# Mutating a nanobody against UPF0102 protein HY074_12455

The target was UPF0102 protein HY074_12455 from a Deltaproteobacteria bacterium, and the sequence used may represent one domain of it. The binder was a 113-residue nanobody (VHH), with positions numbered sequentially along each chain rather than by an antibody scheme.

Target sequence: MEKKPDLKPGPSTRERGLAAELLVRRHLVAGGFAFIESNFYWKGGELDLIFLDQAGVLVFVEVRSAADDSAWLRYTVSGAKQRRLINTALRYRMIRDFARRLPYRFDMAWVEGTRVEHWKNVLMT

Starting nanobody: QVQLVESGGGLVQPGRSLRLSCAASGYTIGNDYSAWYRQAPGKQRELVASIIGAGYTYYADSVKGRFTISRDNGKNTVYLQMNSLKPEDTAVYYCNVPAGEYWGQGTQVTVSS

Co-folded model of the target and the binder:
Amino acid sequence: MEKKPDLKPGPSTRERGLAAELLVRRHLVAGGFAFIESNFYWKGGELDLIFLDQAGVLVFVEVRSAADDSAWLRYTVSGAKQRRLINTALRYRMIRDFARRLPYRFDMAWVEGTRVEHWKNVLMT
Amino acid sequence: QVQLVESGGGLVQPGRSLRLSCAASGYTIGNDYSAWYRQAPGKQRELVASIIGAGYTYYADSVKGRFTISRDNGKNTVYLQMNSLKPEDTAVYYCNVPAGEYWGQGTQVTVSS
Repeated sequence: MEKKPDLKPGPSTRERGLAAELLVRRHLVAGGFAFIESNFYWKGGELDLIFLDQAGVLVFVEVRSAADDSAWLRYTVSGAKQRRLINTALRYRMIRDFARRLPYRFDMAWVEGTRVEHWKNVLMT
Repeated sequence: QVQLVESGGGLVQPGRSLRLSCAASGYTIGNDYSAWYRQAPGKQRELVASIIGAGYTYYADSVKGRFTISRDNGKNTVYLQMNSLKPEDTAVYYCNVPAGEYWGQGTQVTVSS
């Protein structure tokens, strides 16, 4: 299945979000991460990007951008969001047989223009 | 523009071997998640094997020790070596790279005397 955003003038919030995810994906792959999957959904939770790092750790990456209305939360994740991320990641590991026994962590990627900042281990698991 | 082309299927006797290939064009596989799935008639598609990164592999219990997934990045190709084939391995085999995104058209493997 190909992912092609609608590229009309003045991209939507969804199109900007997909573009930011593509920038993060390219950035982390260039840095040695192996890409697995994007946009996994389970019962009100979402995992933006999923990678394996060079040490064999499953890495869930939350993507945020400067155009996001919650820019003041750049380096924080609310308690409710943390719970949803953790629960969704646990379900992911149960659904994806390859992931069941892997160590895992949560990272964050901040996108501003074409610049990507990557912050490791933003949640305690 | 992205194409995954599977090849190497066929009709073989039990106990024989086949090697499946999945050649990608328009997409560089690199170290991304790559997998082989199979679907027998009347059954759901199931994961057979996957490879991620430098060589992190997973195999379904039903094929462990008989099948080997590998990758040749110089040829942008993922392989499935299938040894000691059994009638239960009969299925259409599909290549998937990255997880859930691109799929090939499938190659038929039939194991029968």

The site on the target spanned strand residues A34, F35, I36, E37 and L52, helix residues R25, V29, D97 and F98, and loop residues F33, R96 and L102. All structures and statements about binding here came from computation, with no experimental measurement behind them.

In the starting model, binder Y33 and A99 formed backbone hydrogen bonds with target F35 and I36, respectively. Binder I52, Y56 and Y58 lay against the surface around target L52 and F98, while binder Y27 and E101 engaged target R25. Each variant was built on the current lead, initially the starting nanobody, and compared with it. Mutations always refer to the binder.

## 1. Y58D/E101L

Y58D/E101L was predicted to impair binding severely. In CDR2, Y58 had hydrogen-bonded to target D97 and rested against D97 and F98, while E101 in CDR3 had formed a salt bridge with target R25. Aspartate brought a negative charge toward D97, and leucine could not pair with arginine. The variant could not be placed reliably on the target, and the loss could not be assigned to either mutation.

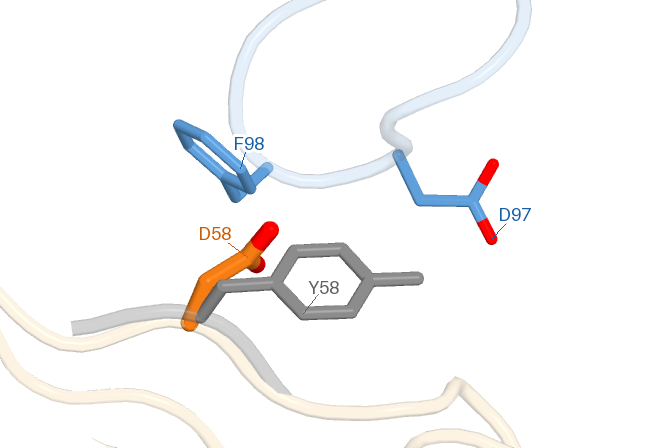
Y58D beside target D97 and F98, overlaid on the earlier pose, with the old side chain gray, the new one orange and target residues blue. Only one of the repeated predictions is pictured each time, with dashes for its possible hydrogen bonds; the text goes by what most predictions agree on, which may be fewer bonds.

## 2. I52R/E101W

With I52R/E101W, the modelled interface deteriorated sharply, leaving no dependable binding geometry. Binder I52 in CDR2 had sat against target I36, L52 and F98, a nonpolar patch that would poorly accommodate a charged arginine. Tryptophan at 101 also removed the charge that had paired with target R25. Either change could have been responsible.

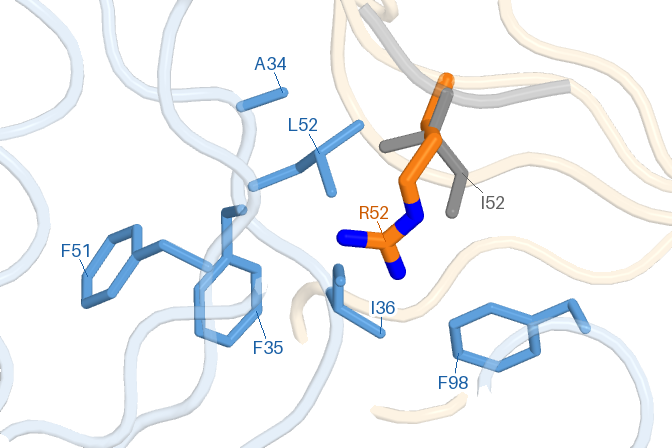
I52R overlaid on the earlier pose, near target I36, L52 and F98.

## 3. I52E/G53S

I52E/G53S was expected to hurt considerably. Glutamate put a carboxylate where isoleucine had met the target's hydrophobic patch, and serine added a side chain where G53 had only grazed target A34. No trustworthy complex emerged. Burying either charge at position 52 seemed unfavorable, although both tests included a second mutation.

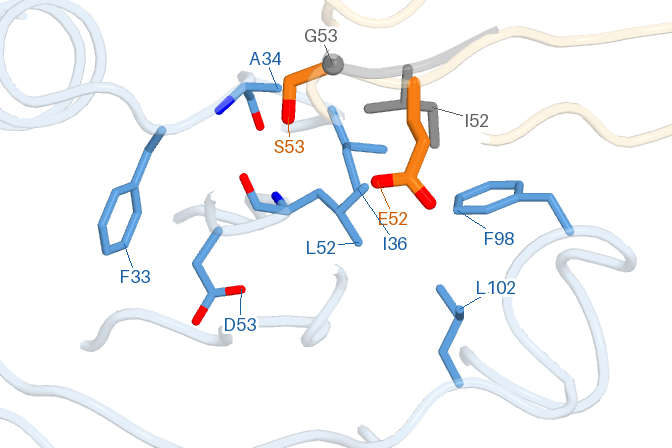
I52E/G53S overlaid on the earlier pose, with target A34, I36, L52 and F98 among the residues shown.

## 4. D32V

The CDR1 mutation D32V was predicted to impair binding greatly, and the nanobody's placement became uncertain. D32 had made only marginal contact with target R25 and F35, so direct contacts did not explain the size of the loss. The aspartate may have supported the loop's shape or complemented the nearby arginine's charge.

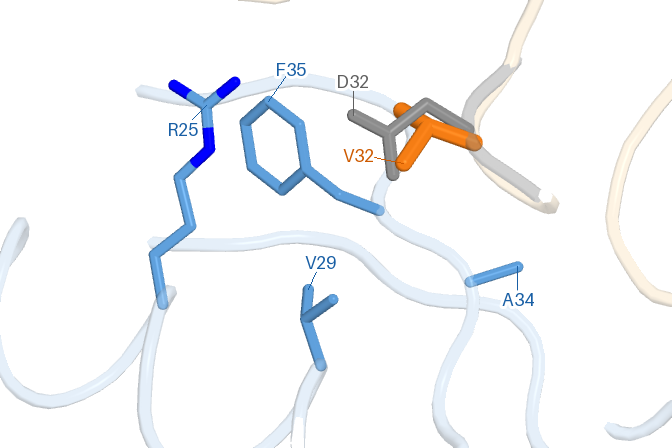
D32V overlaid on the earlier pose, near target R25, V29, A34 and F35.

## 5. E101D

The modelled interface deteriorated drastically with E101D, and no convincing pose remained. Aspartate preserved the negative charge but was one methylene shorter than glutamate. This suggested that the salt bridge to target R25 depended on reach and geometry as well as charge.

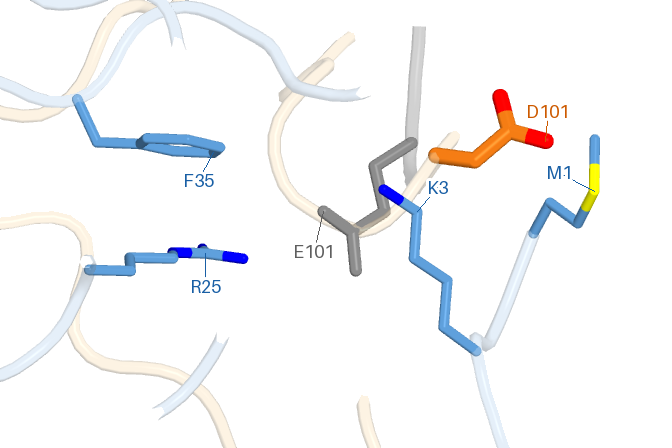
E101D overlaid on the earlier pose, near target R25 and F35.

## 6. Y56E/Y102R

For Y56E/Y102R, the prediction was a large impairment of binding, without a reliable arrangement of the complex. Y56 in CDR2 had covered target L52 and L102, whose nonpolar side chains offered a glutamate no partner. Binder Y102 in CDR3 had made no persistent target contact. Lost hydrophobic packing was a plausible cause, but an indirect effect of the arginine could not be excluded.

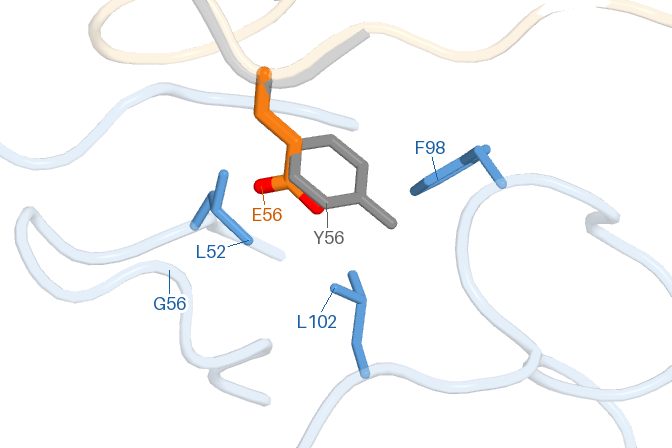
Y56E overlaid on the earlier pose, near target L52, F98 and L102.

## 7. A99V

A99V was predicted to improve binding. Like alanine, this CDR3 valine kept the backbone hydrogen bond with target I36 and the contacts with I36 and E37, but it also reached F98. Elsewhere, binder D32 gained a hydrogen bond to the backbone of target F35. The branched side chain probably filled spare room while preserving the backbone pairing. This variant became the current lead.

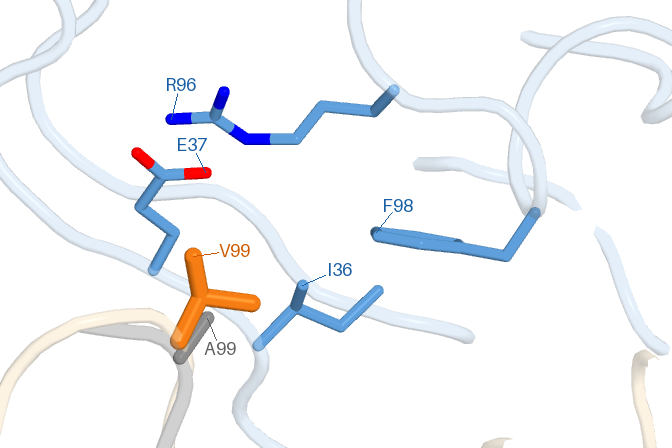
A99V beside target I36, E37, R96 and F98.

## 8. V99I

Extending the same side chain with V99I was expected to hurt. Isoleucine retained valine's interactions and added contact with target R96, but binder I52 lost contact with target F98 and met A34 instead. The extra bulk may have shifted the nanobody enough to disturb packing elsewhere. Valine was kept.

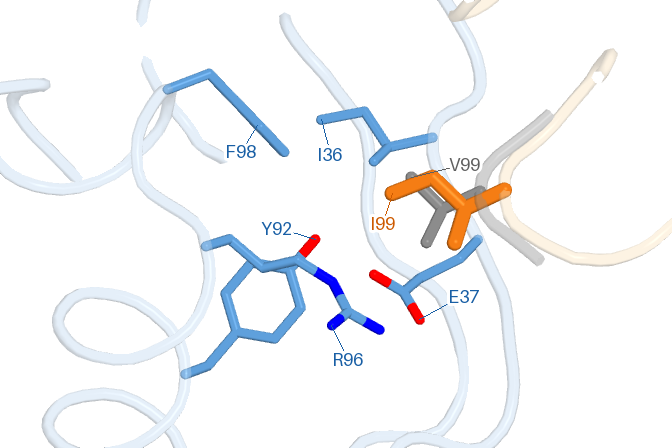
V99I beside target I36, E37, Y92, R96 and F98.

## 9. Y33I/S50M

Under Y33I/S50M, the modelled interface deteriorated badly and the binding mode was unresolved. Y33 in CDR1 had paired through its backbone with target F35 and lain against I36 and F98, whereas S50 in CDR2 had only brushed F98. Isoleucine removed a broad aromatic surface, and methionine may have crowded the same region. Their effects could not be separated.

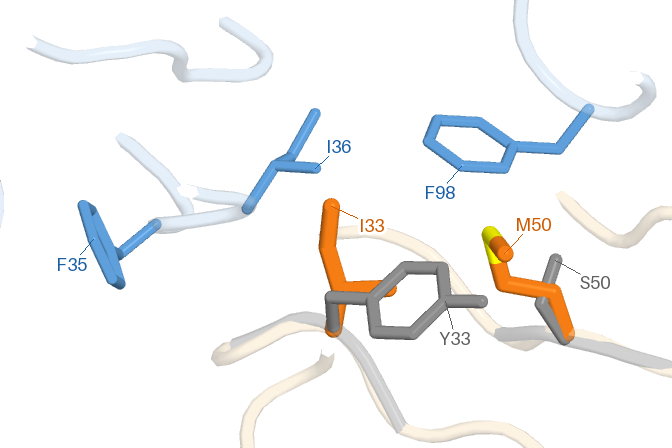
Y33I/S50M overlaid on the earlier pose, near target F35, I36 and F98.

## 10. Y27I/Y33W

Y27I/Y33W was predicted to impair binding heavily, with no credible placement on the target. Isoleucine at 27 in CDR1 could not reproduce the tyrosine's hydrogen bond to target R25. Tryptophan kept position 33 aromatic but required more room beside target I36 and F98. The pairing left open whether tryptophan alone would have been tolerated.

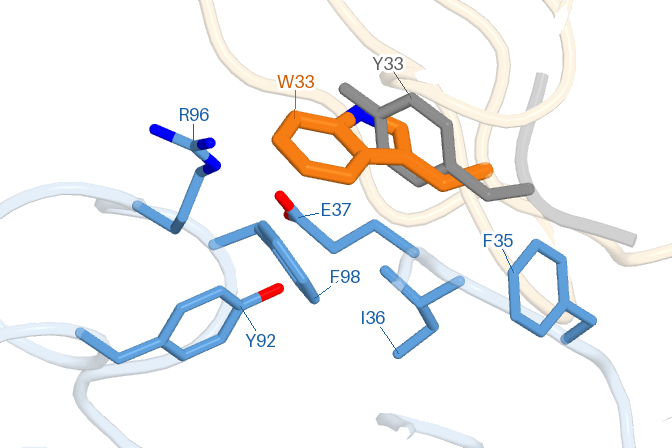
Y33W with target F35, I36, E37, R96 and F98 among the surrounding residues.

## 11. Y58D

On its own, Y58D was expected to hurt. The tyrosine had rested against target D97 and F98. Aspartate still touched F98 and hydrogen-bonded to its backbone, but lost the D97 contact, while binder I52 again exchanged target F98 for A34. The new hydrogen bond apparently did not offset the altered packing in this lead.

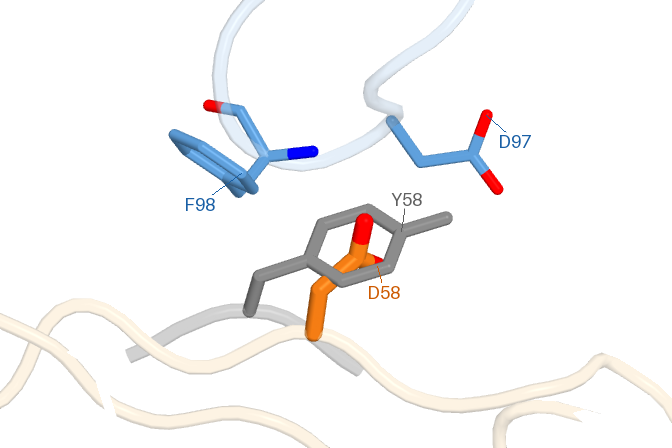
Y58D beside target D97 and F98.

## 12. N31R/Y58G

A large deterioration of the modelled interface followed N31R/Y58G, and the pose could not be trusted. N31 in CDR1 had only skimmed target A34, and arginine introduced both length and charge there. Glycine at 58 removed the side chain that had met target D97 and F98 and may have loosened CDR2. Neither mutation was tested separately.

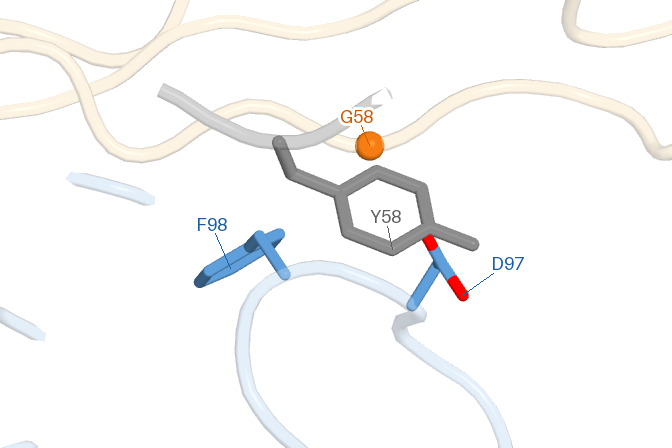
Y58G next to target D97 and F98.

## 13. Y27L

Y27L was predicted to impair binding substantially. Tyrosine had hydrogen-bonded to target R25, whereas leucine made no lasting contact with the target. Binder I52 also shifted its contact from target F98 to A34. This single mutation suggested that the tyrosine's reach and hydroxyl helped anchor the nanobody in a way that a shorter, nonpolar side chain could not.

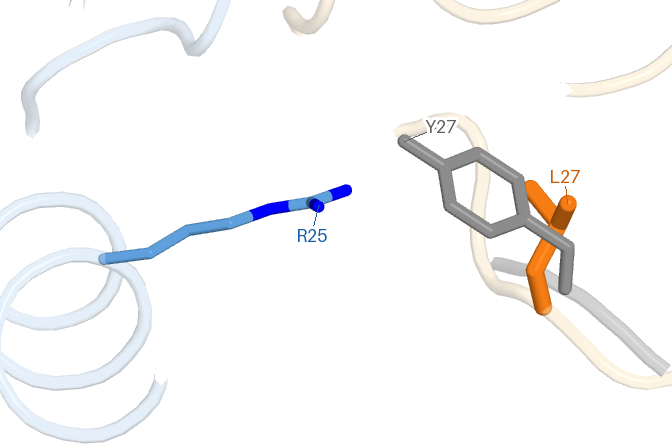
Y27L near target R25.

## 14. E101V

E101V was expected to hurt severely. The salt bridge with target R25 disappeared, and valine found no consistent contact to replace it. Together with E101D, this pointed to a need for both the charge and the length of glutamate, which also fitted the earlier double mutants carrying leucine or tryptophan here.

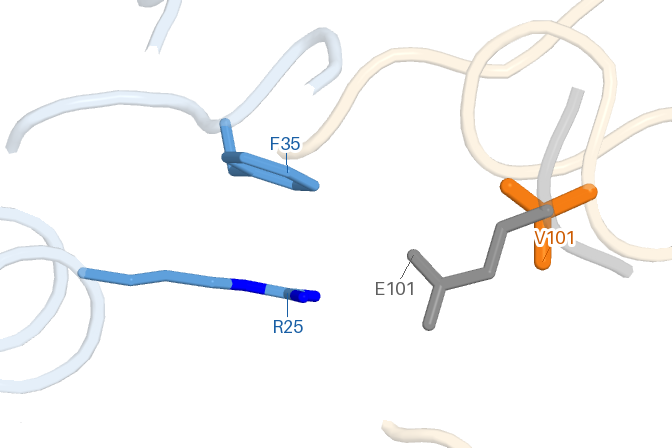
E101V near target R25 and F35.

## 15. Y56L

The modelled interface improved with Y56L. In the current lead, Y56 touched target L52 but no longer L102, whereas leucine contacted both. A compact aliphatic side chain seemed to fit these target leucines better than the aromatic ring did, while keeping the nonpolar character that glutamate had lacked. The variant, carrying Y56L and A99V, became the current lead.

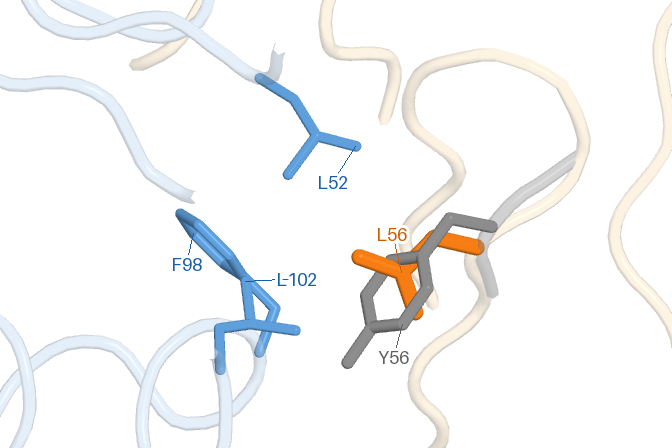
Y56L beside target L52, F98 and L102.

## 16. G100N

G100N left predicted binding essentially unchanged. The CDR3 glycine had no regular contact with the target, and asparagine only just reached target R96. The position appeared to have room for this polar side chain but little to offer it, so glycine stayed.

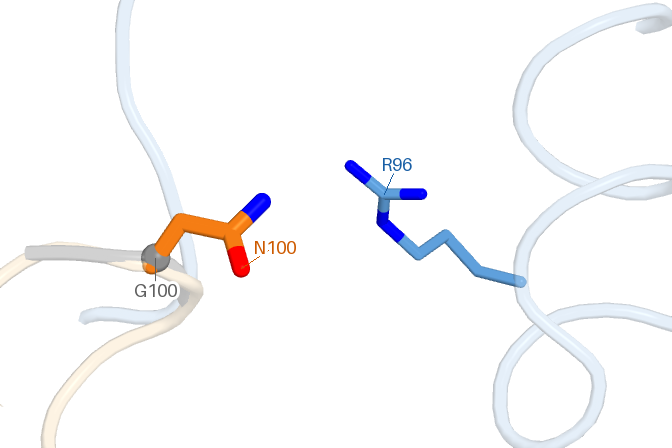
G100N near target R96.

## 17. Y58D/P98A

Y58D/P98A was predicted to improve binding. In this lead, Y58 had hydrogen-bonded to target D97 and lain against D97 and F98. Aspartate retained the F98 contact but sat close to the like charge of D97. In CDR3, alanine at binder position 98 touched target F35 just as proline had.

These contacts did not explain the gain. Removing proline may have relaxed the backbone beside V99, but P98A was never tested alone, and the earlier unfavorable Y58D variant had also lacked Y56L. Both mutations were carried forward together in the new current lead.

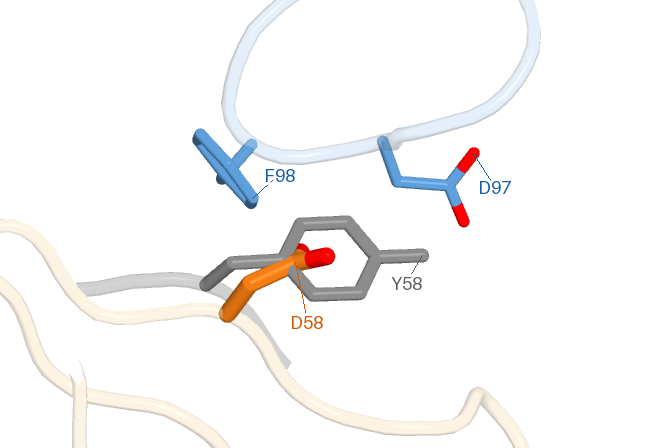
Y58D beside target D97 and F98.

## 18. Y27N/D32R

With Y27N/D32R, the modelled interface deteriorated profoundly and no well-defined pose remained. Asparagine was polar but probably too short to reproduce the Y27 hydrogen bond to target R25. D32 had touched target F35 and hydrogen-bonded to its backbone, and arginine replaced it with a long, positive side chain near R25. Either mutation could have sufficed, since both positions had already proved sensitive to single changes.

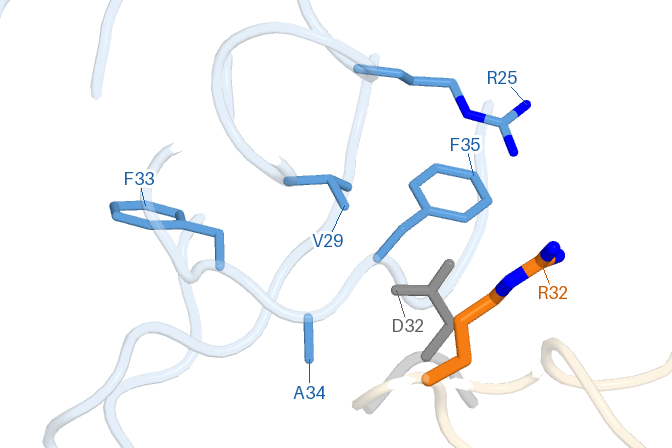
D32R near target R25, V29, F33, A34 and F35.

## 19. D58K

D58K was expected neither to help nor to hurt appreciably. Lysine kept the contact with target F98 and removed the like-charge pairing with D97, but formed no salt bridge. Charge at this position therefore seemed to matter little in this lead, and aspartate was retained.

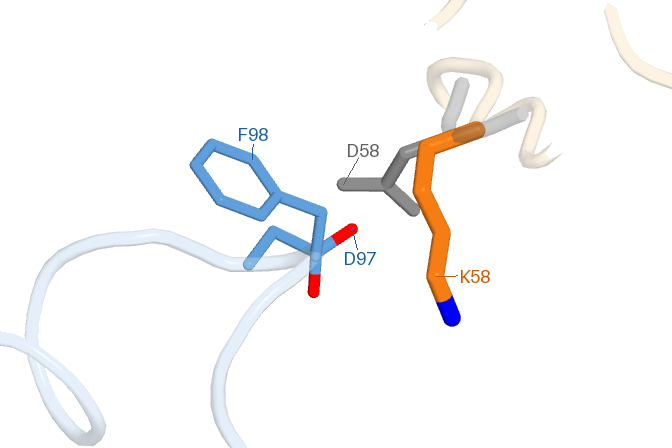
D58K beside target D97 and F98.

## The final design

The best design overall was variant 17, which carried Y56L/Y58D/P98A/A99V. Its interface was modelled with confidence, and it was predicted to bind far better than the starting nanobody.

Final nanobody: QVQLVESGGGLVQPGRSLRLSCAASGYTIGNDYSAWYRQAPGKQRELVASIIGAGLTDYADSVKGRFTISRDNGKNTVYLQMNSLKPEDTAVYYCNVAVGEYWGQGTQVTVSS

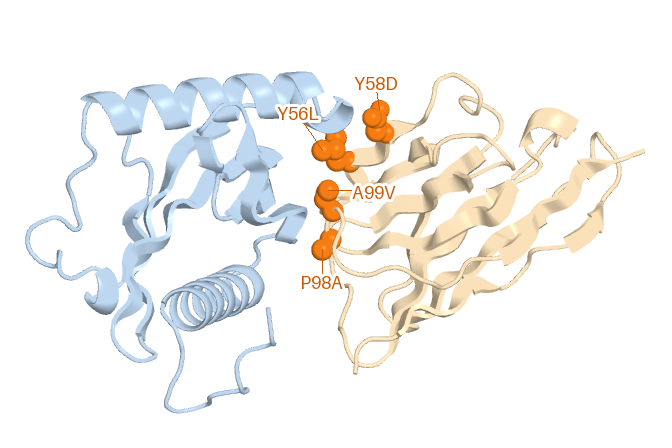
The final complex, with the target pale blue, the binder pale orange and side chains that differ from the start shown as orange spheres.

## What this target wants from a binder

The predictions favored a binder that paired with the target's strand, through the backbone of Y33 to target F35 and of V99 to target I36. Valine suited position 99 better than the smaller alanine or the larger isoleucine. Tyrosine remained the supported choice at 33, although its replacements were tested only in double mutants. D32 was also worth preserving, with its hydrogen bond to the target F35 backbone.

At target R25, the models favored tyrosine at binder position 27 for a hydrogen bond and glutamate at 101 for a salt bridge. Shortening these side chains or making them nonpolar carried large predicted penalties.

The hydrophobic surface of target I36, L52, F98 and L102 was best matched by isoleucine at binder position 52 and leucine at 56. The predictions argued against charges at either position, though that evidence came from paired mutations. Every variant in which binder I52 traded target F98 for A34 also fared worse.

There was more latitude at binder position 100, and at 58 once L56 and A98 were present. The computed benefit of Y58D/P98A belonged to the pair, so the predictions favored carrying the two together rather than adding aspartate alone.